Substitutions in a minibinder against a bacterial DNA transformation protein

The target was a bacterial DNA transformation protein, or possibly one domain of it.

Target sequence: MDEGWRDFLAELTEPLGGVTMRRMFGGLGIYRDGVIFAISVGDVLFLKADEVTIPDFEAEGCGPFTYTSKDGRTSRMPYWRAPERLFDEPEAFRAWALAAAAAARRLADAKEAAAVAKKAAARPRAARKARGPEPG

Starting binder sequence: EEEEEEFEFEFDEAPIELFILAFRFIEAVEDFRRLGNLAAFRKAKSYFEKAIMRFIKKNPITEEQEKELTQDQEEFMEQLEEIFEEVAKANQ

Predicted structure:
């Protein structure tokens, strides 16, 4: 059952290229080119989503992964349930999976760009020429 | 008290809470891989290890569950240590 689901996901994602899957305490993390873009928990697939793609999930009536502990704490992750119809529509699945990979890449690139900008702003350039308040 | 059933399905709590902890640590590993922030990685690793131990200590689990969690934890930590070693080598 769990193995059948994993085998199905592996088969479904293989055409994307560069896909690897890692076990995570009874679930799966699914990566493309080293960037996680999907997870599977309880035989349910969730795809990474951001503000660009979330409307597509909402149009299908799909919501974000949410877990509420017995203590009442709620955890949400930026992963939304894949519409079940995609499992019978390989071309649609591919489009949605690629969009999830793109969302994941946008976030990763934004983090990297912010880190580079922070380093540049935090360290004055020692070799900079004098910069006067006035031209001249 | 109201008849509240309107909430997401609860999966087996132990695997889900551990999965969420593992996922958050994986994000720290990904950030370390891309950004090189070793201090953040070490902090996340320490937090994850303590949280797992605390969770196991507070939750009665069967002998079978303990065996599975131990195996999953060993496999997971081995994968992350390999990633850490790869990044550490790349930064030499």
């Amino acid at each position: 059952m769990d193995e059948g689901w994993r085998d199905f996901l592996a088969e479904l994602t293989e055409p994307l290229g560069g896909v690897t899957m890692r076990r995570m305490f009874g679930g799966l993390g699914i990566y493309r080119d080293g960037v996680i873009f999907a997870i599977s928990v309880g035989d349910v697939l969730f795809l990474k989503a951001d503000e660009v793609t979330i409307p597509d999930f909402e149009a299908e009536g799909c919501g974000p992964f949410t877990y509420t502990s017995k203590d009442g704490r709620t955890s949400r992750m930026p992963y939304w349930r894949a519409p079940e119809r995609l499992f019978d529509e390989p071309e649609a699945f591919r489009a949605w999976a690629l969009a999830a990979a793109a969302a994941a890449r946008r976030l990763a690139d934004a983090k990297e760009a912010a880190a580079v900008a922070k380093k540049a702003a935090a360290r004055p350039r020692a070799a900079r020429k004098a910069r006067g308040p006035e031209p001249g | 008290e109201e008849e509240e059933e309107e909430f997401e399905f609860e999966f087996d709590e132990a695997p889900i809470e551990l999965f969420i902890l593992a996922f958050r640590f994986i994000e720290a590993v990904e950030d370390f891989r891309r950004l090189g922030n070793l201090a953040a990685f070490r902090k996340a690793k320490s937090y994850f290890e303590k949280a797992i131990m605390r969770f196991i200590k507070k939750n009665p689990i069967t002998e079978e569950q303990e065996k599975e969690l131990t195996q999953d934890q060993e496999e997971f930590m081995e994968q992350l240590e390999e990633i850490f070693e790869e990044v550490a080598k790349a930064n030499q």

All structures and binding outcomes here were predicted by computer, and none was measured.

With P15K, predicted binding was stronger than for the starting design. Pro15, in the binder's first helix, had made no consistent contact, whereas lysine lay against the target's Phe25. Its long carbon chain may have suited the ring, and removing proline may have helped the helix. Although hydrogen bonds from binder Glu17 to target Tyr67 and from binder Arg33 to the target's Gly34 backbone disappeared, this variant became the reference, the best design so far and the basis for further substitutions.

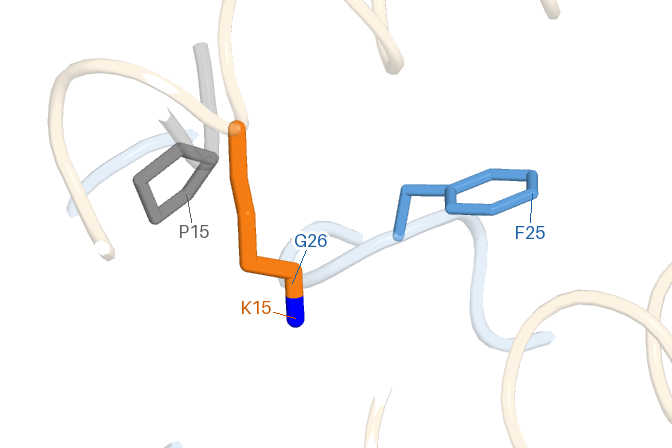
P15K near target Phe25 and Gly26, with the old side chain gray, the new one orange and target residues blue. Dashes in these pictures mark polar contacts in a single prediction; the text goes by what most predictions agree on, which may be fewer bonds.

E1Q, E2N and E3F together were predicted to stabilize the complex, and were carried forward. These positions in the binder's N-terminal loop had no lasting target contact before or after. Binder Arg33 regained its hydrogen bond to the target's Gly34 backbone, but nothing at the substituted positions explained the gain.

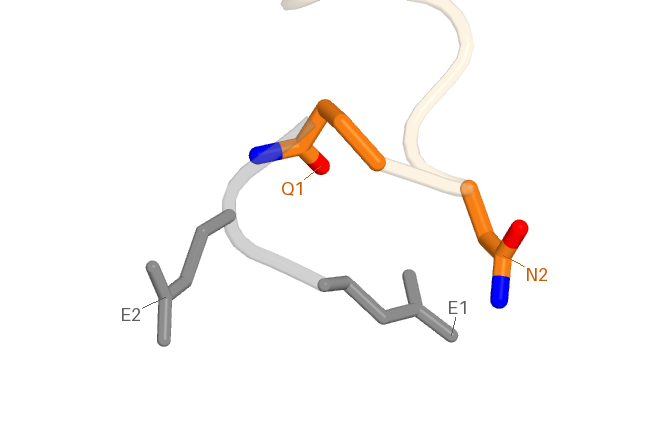
E1Q and E2N, with the old binder laid onto the new pose and no target residue close enough to draw.

F23V increased predicted affinity. In the first helix, Phe23 had contacted the target's Ile36, Met77 and Tyr79; valine kept the methionine and tyrosine but reached Ile39 in place of Ile36. Binder Phe19 now met target Leu28, binder Ile20 met target Met77, and binder Glu27 formed a salt bridge with target Lys48. The smaller hydrophobic side chain probably let the helix settle more snugly. This became the reference.

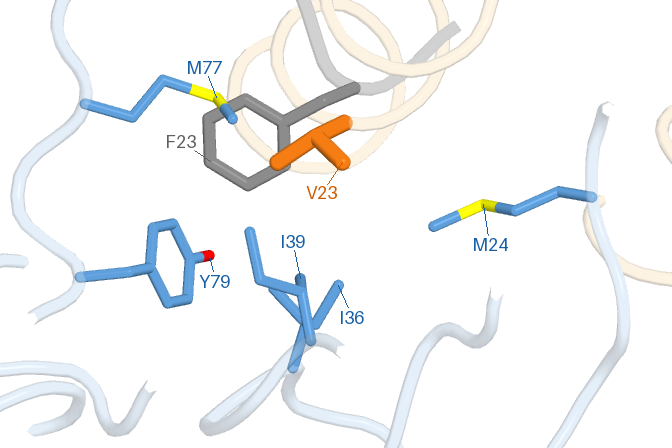
F23V among target Met24, Ile36, Ile39, Met77 and Tyr79.

Q73I left predicted binding about the same. Gln73, in the binder's third helix, had only grazed the target's Phe25. Isoleucine made fuller contact, but binder Ile52 lost its own contact with that ring, so one hydrophobic interaction may simply have replaced another. The reference stayed.

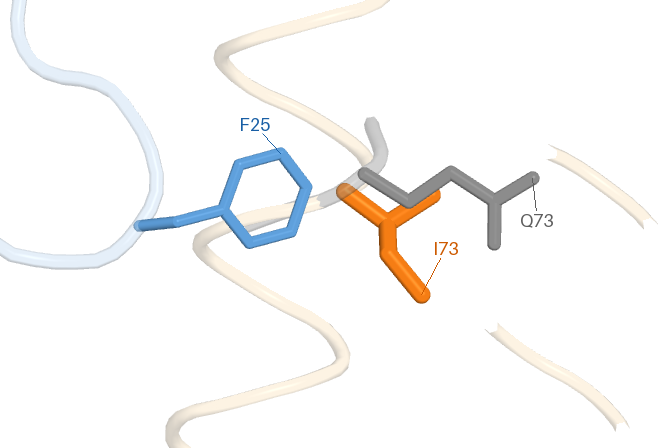
Q73I beside target Phe25.

D72R made no appreciable difference to predicted affinity and was not kept. Both aspartate and arginine at this third-helix position rested against the target's Phe25, suggesting that the sign of the charge mattered little. Binder Lys15 also left the ring, so that contact alone may not have accounted for the earlier gain from P15K.

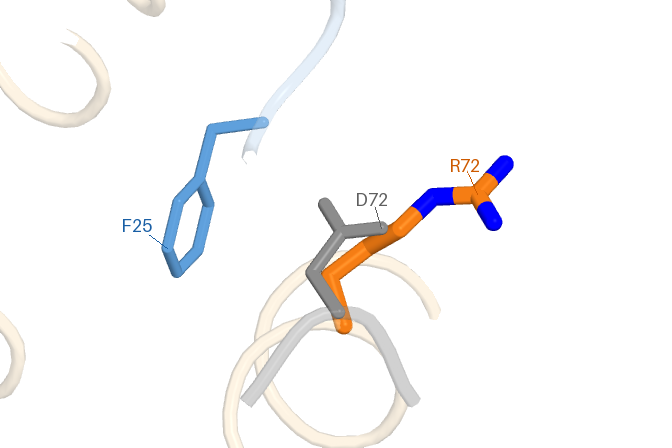
D72R beside target Phe25.

With I26M, the predicted stability of the complex was essentially unchanged. Binder Ile26, in the first helix, had touched the target's Tyr31 and Ile36, while methionine touched Tyr31 and Met24. This greasy patch apparently accepted either shape, and the reference retained isoleucine.

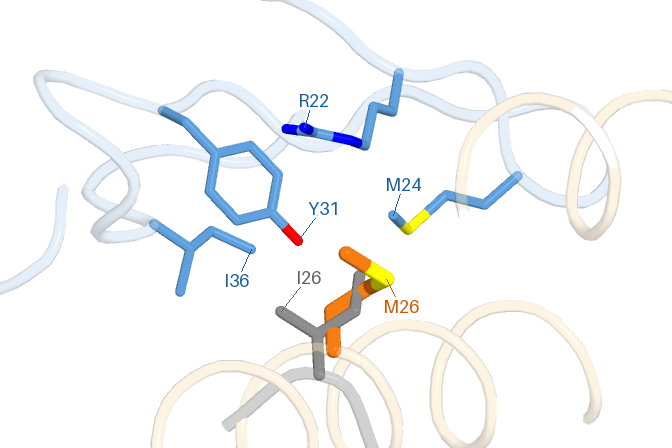
I26M near target Arg22, Met24, Tyr31 and Ile36.

K15S, R24K and Q73F in combination were expected to reduce affinity. The short serine scarcely reached the target's Phe25, and Lys24 lacked the hydrogen bond that binder Arg24 had made to the target's Arg76 backbone. Binder Phe73 did contact Phe25, and binder Glu13 gained a salt bridge with target Lys70. The variant was dropped, with no single substitution identifiable as the cause.

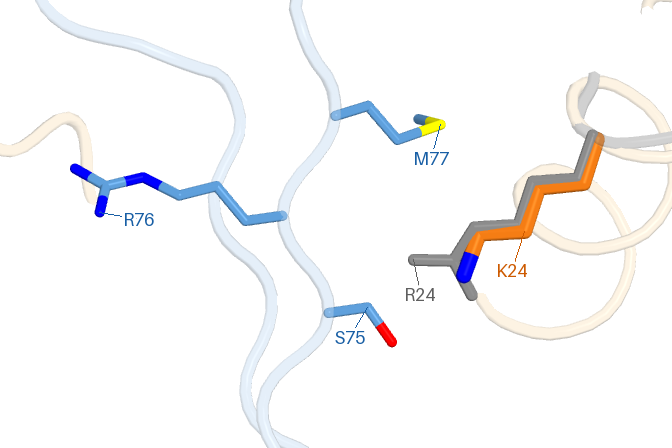
R24K near target Ser75, Arg76 and Met77.

Predicted binding for F9Q, I20F and Q73R was weaker than for the reference. Binder Ile20 had nestled among the target's Phe65, Tyr67, Ser75 and Met77, but phenylalanine kept only Met77, perhaps because a rigid ring fitted poorly. In the binder's N-terminal loop, Gln9 lost a faint contact with target Lys70, while position 73 still only skimmed target Phe25. Hydrogen bonds from binder Glu13 and Arg24 also went.

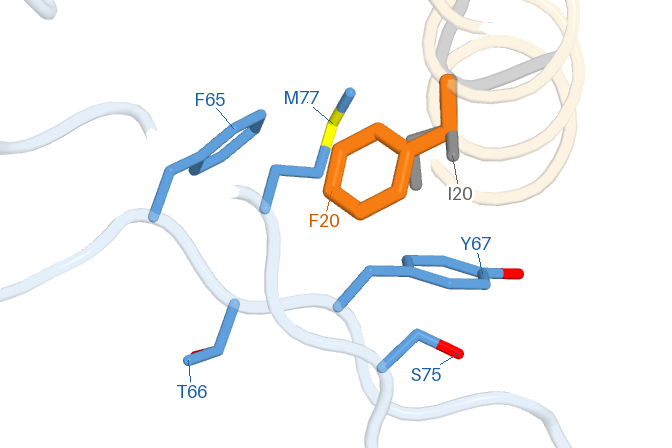
I20F near target Phe65, Thr66, Tyr67, Ser75 and Met77.

F9D, I20W and Q79E were predicted to destabilize the complex. Tryptophan preserved the isoleucine's contacts, although binder Phe19 moved off target Leu28, and Asp9 had no steady partner. In the third helix, Gln79 had lain against the target's Arg22 and hydrogen-bonded to its Arg23 backbone. Glutamate hardly touched either, so an opposite charge near these arginines did not yield a salt bridge. The reference was unchanged.

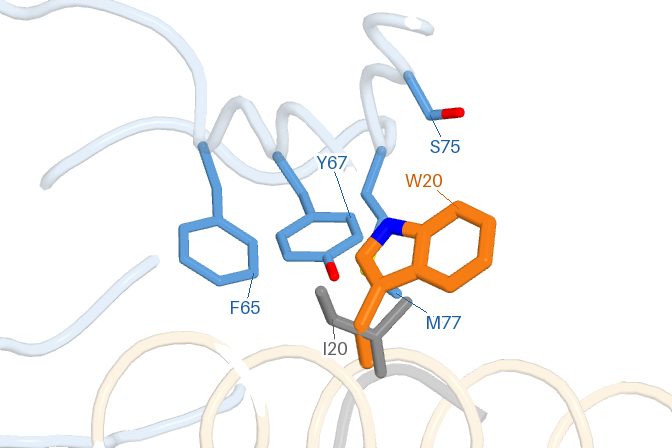
I20W among target Phe65, Tyr67, Ser75 and Met77.

After E10D, L18R and R34K, predicted affinity decreased. Binder Arg34 had leaned on Ala108 and formed salt bridges with Asp109 and Glu112 in a target helix; lysine kept only Asp109. Arginine's broad guanidinium group was probably better at spanning the acidic pair. Binder Arg18 still met target Phe25, as leucine had, and Asp10 lost a marginal contact with target Lys70. The binder also shifted, further obscuring each substitution's share, and none was kept.

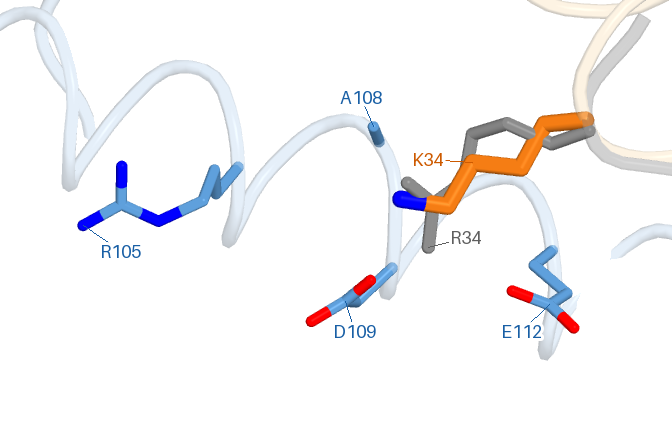
R34K near target Arg105, Ala108, Asp109 and Glu112.

L18A, A22L and I26K made predicted binding much weaker and were discarded. No reliable binding arrangement emerged, so the new contacts were unknown. In the reference, binder Leu18 had touched target Phe25, Ala22 had sat against target Met24 and Phe25, and Ile26 against target Tyr31 and Ile36. Lost packing, crowding and a charge on a hydrophobic patch were all plausible causes.

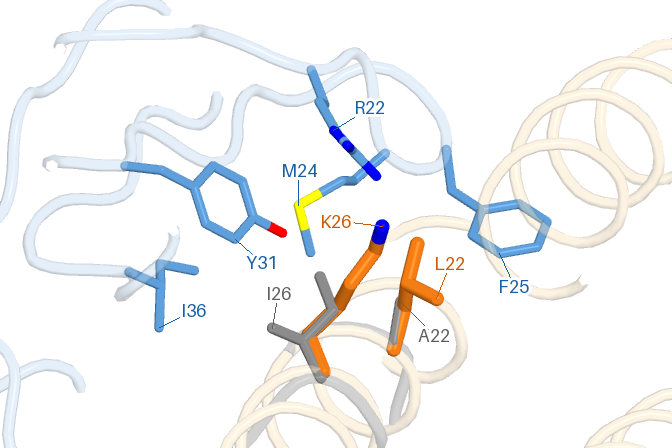
A22L and I26K near target Arg22, Met24, Phe25, Tyr31 and Ile36.

A14I had little effect on predicted affinity. Ala14, early in the binder's first helix, had just brushed the target's Tyr67, and isoleucine found no regular partner. The extra hydrophobic bulk seemed to have nothing to bury itself against, and alanine was retained.

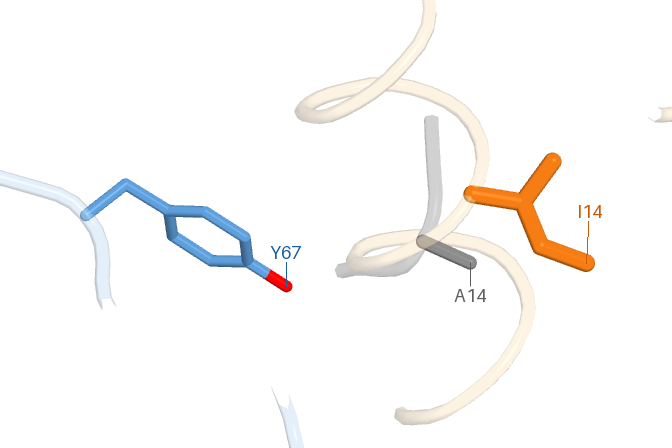
A14I near target Tyr67.

E17N, E27L and E30R were expected to reduce affinity sharply, and the complex could not be modelled with confidence. In the reference, binder Glu17 had contacted target Tyr67, and Glu27 had made a salt bridge to target Lys48 and a hydrogen bond to target Tyr79. Binder Glu30 had touched target Val35 and Ile36 and bonded to the latter's backbone. Leucine could not supply Glu27's polar interactions, and arginine reversed Glu30's charge, either of which may have contributed. The glutamates stayed.

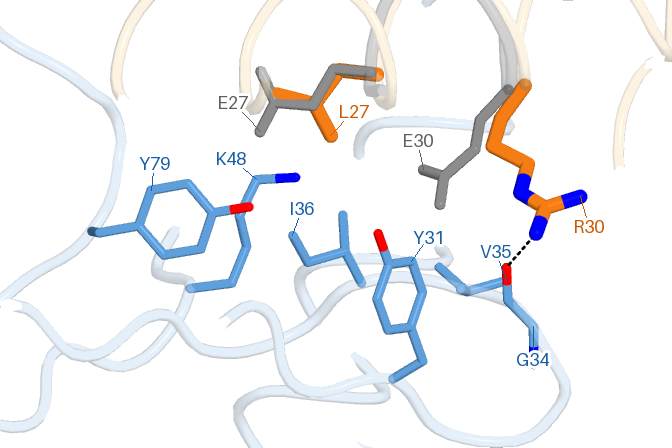
E27L and E30R near target Tyr31, Val35, Ile36, Lys48 and Tyr79.

Combining A22E, I26L and F48L was predicted to destabilize the complex greatly. Binder Glu22 kept alanine's contacts and added hydrogen bonds to the backbone of target Phe25 and Gly26, while Leu26 exchanged target Tyr31 for Met24. In the second helix, Leu48 lost the contact that Phe48 had made with target Phe25, and the binder changed position. Burying a charge and removing an aromatic partner may have outweighed the new bonds. The reference stood.

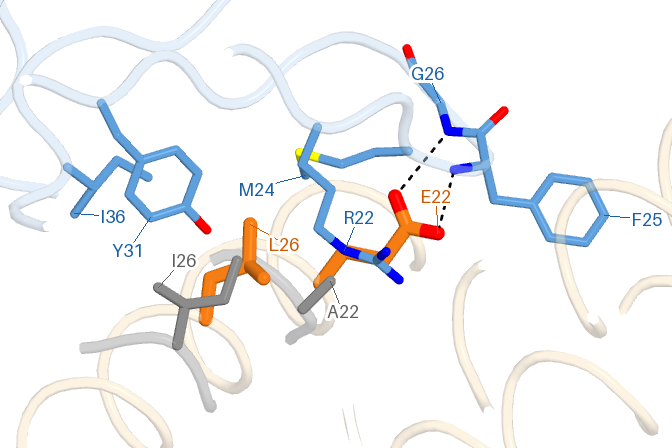
A22E and I26L near target Met24, Phe25, Gly26, Tyr31 and Ile36.

R24K, F76L and A88I together were expected to enhance affinity, and gave a new reference. Binder Lys24 lost arginine's hydrogen bond to the target's Arg76 backbone, and third-helix Leu76 only grazed target Phe25, where phenylalanine had contacted both it and Met24. Position 88 remained out of contact. However, binder Leu69 now met Phe25, binder Asp72 bonded to its backbone, and binder Lys58 no longer lay near the like-charged target Arg73. The smaller residue 76 may have let the third helix resettle, though it was never tested alone. R24K had also appeared in a variant with weaker predicted binding, so its own effect remained uncertain.

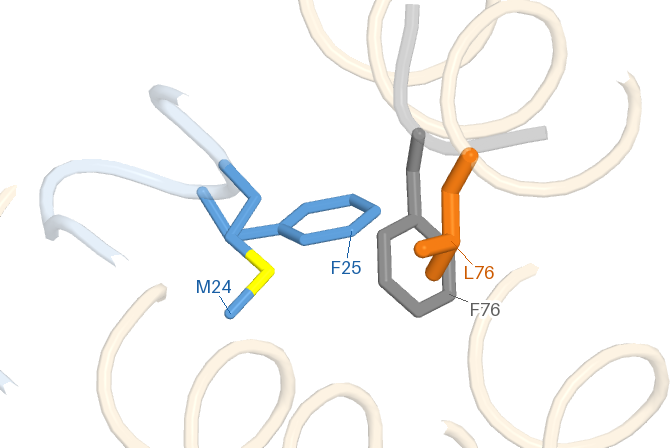
F76L beside target Met24 and Phe25.

K15I, F48M and Q73Y lowered predicted affinity relative to this new reference. All three new side chains contacted the target's Phe25, with tyrosine doing so more fully than glutamine had. Binder Phe19 lost target Leu28, but other contacts formed, including a salt bridge from binder Glu10 to target Lys70. The contacts gave no clear explanation, and the substitutions were dropped.

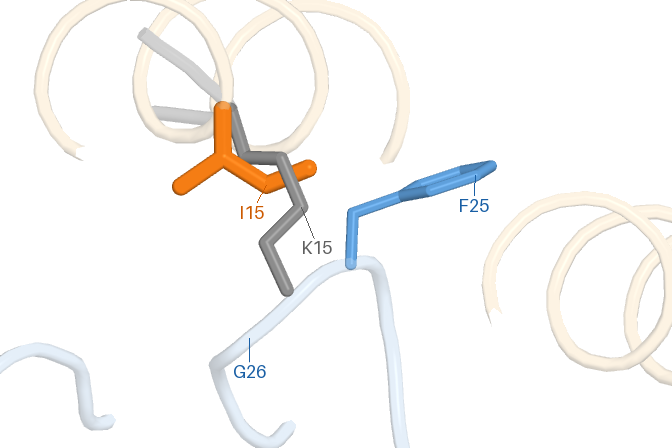
K15I near target Phe25 and Gly26.

With L18N, I20M and R33K, predicted binding was far weaker, leaving the reference in place. Binder Asn18 still touched target Phe25, Met20 kept isoleucine's partners, and Lys33 lost only a glancing contact with target Gly34. However, the binder moved, and its Lys15, Leu69 and Asp72 lost interactions with Phe25. A polar amide may have been a poor replacement for leucine against that ring.

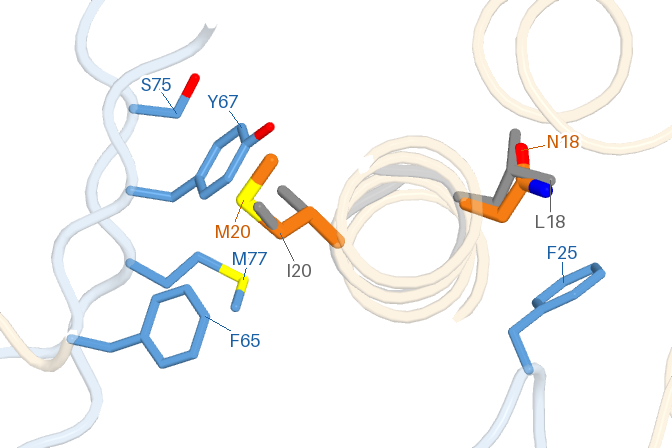
L18N and I20M near target Phe25, Phe65, Tyr67, Ser75 and Met77.

L18N, L35K and L69F caused a large drop in predicted affinity and were not kept. Binder positions 18 and 69 still contacted target Phe25. Like the leucine before it, binder Lys35 rested against target Glu112, forming no salt bridge despite its charge. The largely preserved contacts did not explain the drop, although L18N was again present.

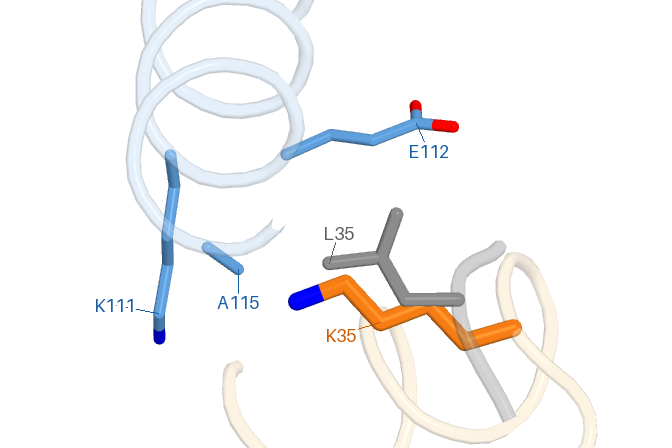
L35K near target Lys111, Glu112 and Ala115.

E13Y, L18N and I20M were predicted to destabilize the complex severely. Binder Tyr13 only skimmed target Tyr67, as glutamate had, Asn18 stayed against target Phe25, and Met20 lost target Ser75. Binder Val23 and Asp31 also lost packing against target Ile39 and Lys111, respectively. Every variant containing L18N had fared much worse, which cast suspicion on it without isolating it.

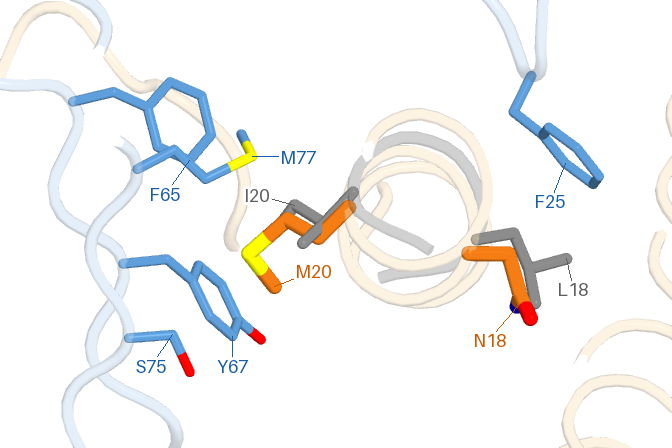
L18N and I20M beside target Phe25, Phe65, Tyr67, Ser75 and Met77.

The best design overall therefore carried E1Q, E2N, E3F, P15K, F23V, R24K, F76L and A88I. Its predicted binding was much stronger than that of the start, and its interface was modelled with confidence.

Final binder sequence: QNFEEEFEFEFDEAKIELFILAVKFIEAVEDFRRLGNLAAFRKAKSYFEKAIMRFIKKNPITEEQEKELTQDQEELMEQLEEIFEEVIKANQ

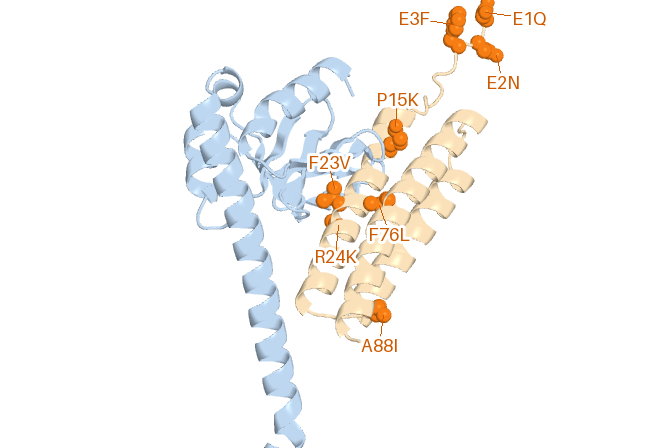
The final complex, with the target pale blue, the binder pale orange and the substituted side chains as orange spheres.

The predictions favored a binder whose first helix laid hydrophobic side chains across the target's strands: Ile16, Phe19, Ile20, a small Val23, and isoleucine or methionine at 26. They also favored surrounding target Phe25 with binder Leu18, Ala22, Phe48, Ile52 and Leu69, alongside Lys15 and a backbone hydrogen bond from Asp72. Polar interactions bordered this core, with binder Glu27 meeting target Lys48 and Tyr79, Glu30 the target's Ile36 backbone, Asp31 target Lys111, Arg34 target Asp109 and Glu112, and Gln79 target Arg22 and Tyr31.

Single substitutions argued against proline at binder position 15 and phenylalanine at 23, and showed no predicted benefit from isoleucine at 14 or 73. More tentatively, since the evidence came from combinations, the predictions favored avoiding polar or small replacements for Leu18, aromatics or methionine at 20, larger residues at 22, a charge at 26, and the loss of Glu27, Glu30, Arg34 or Phe48.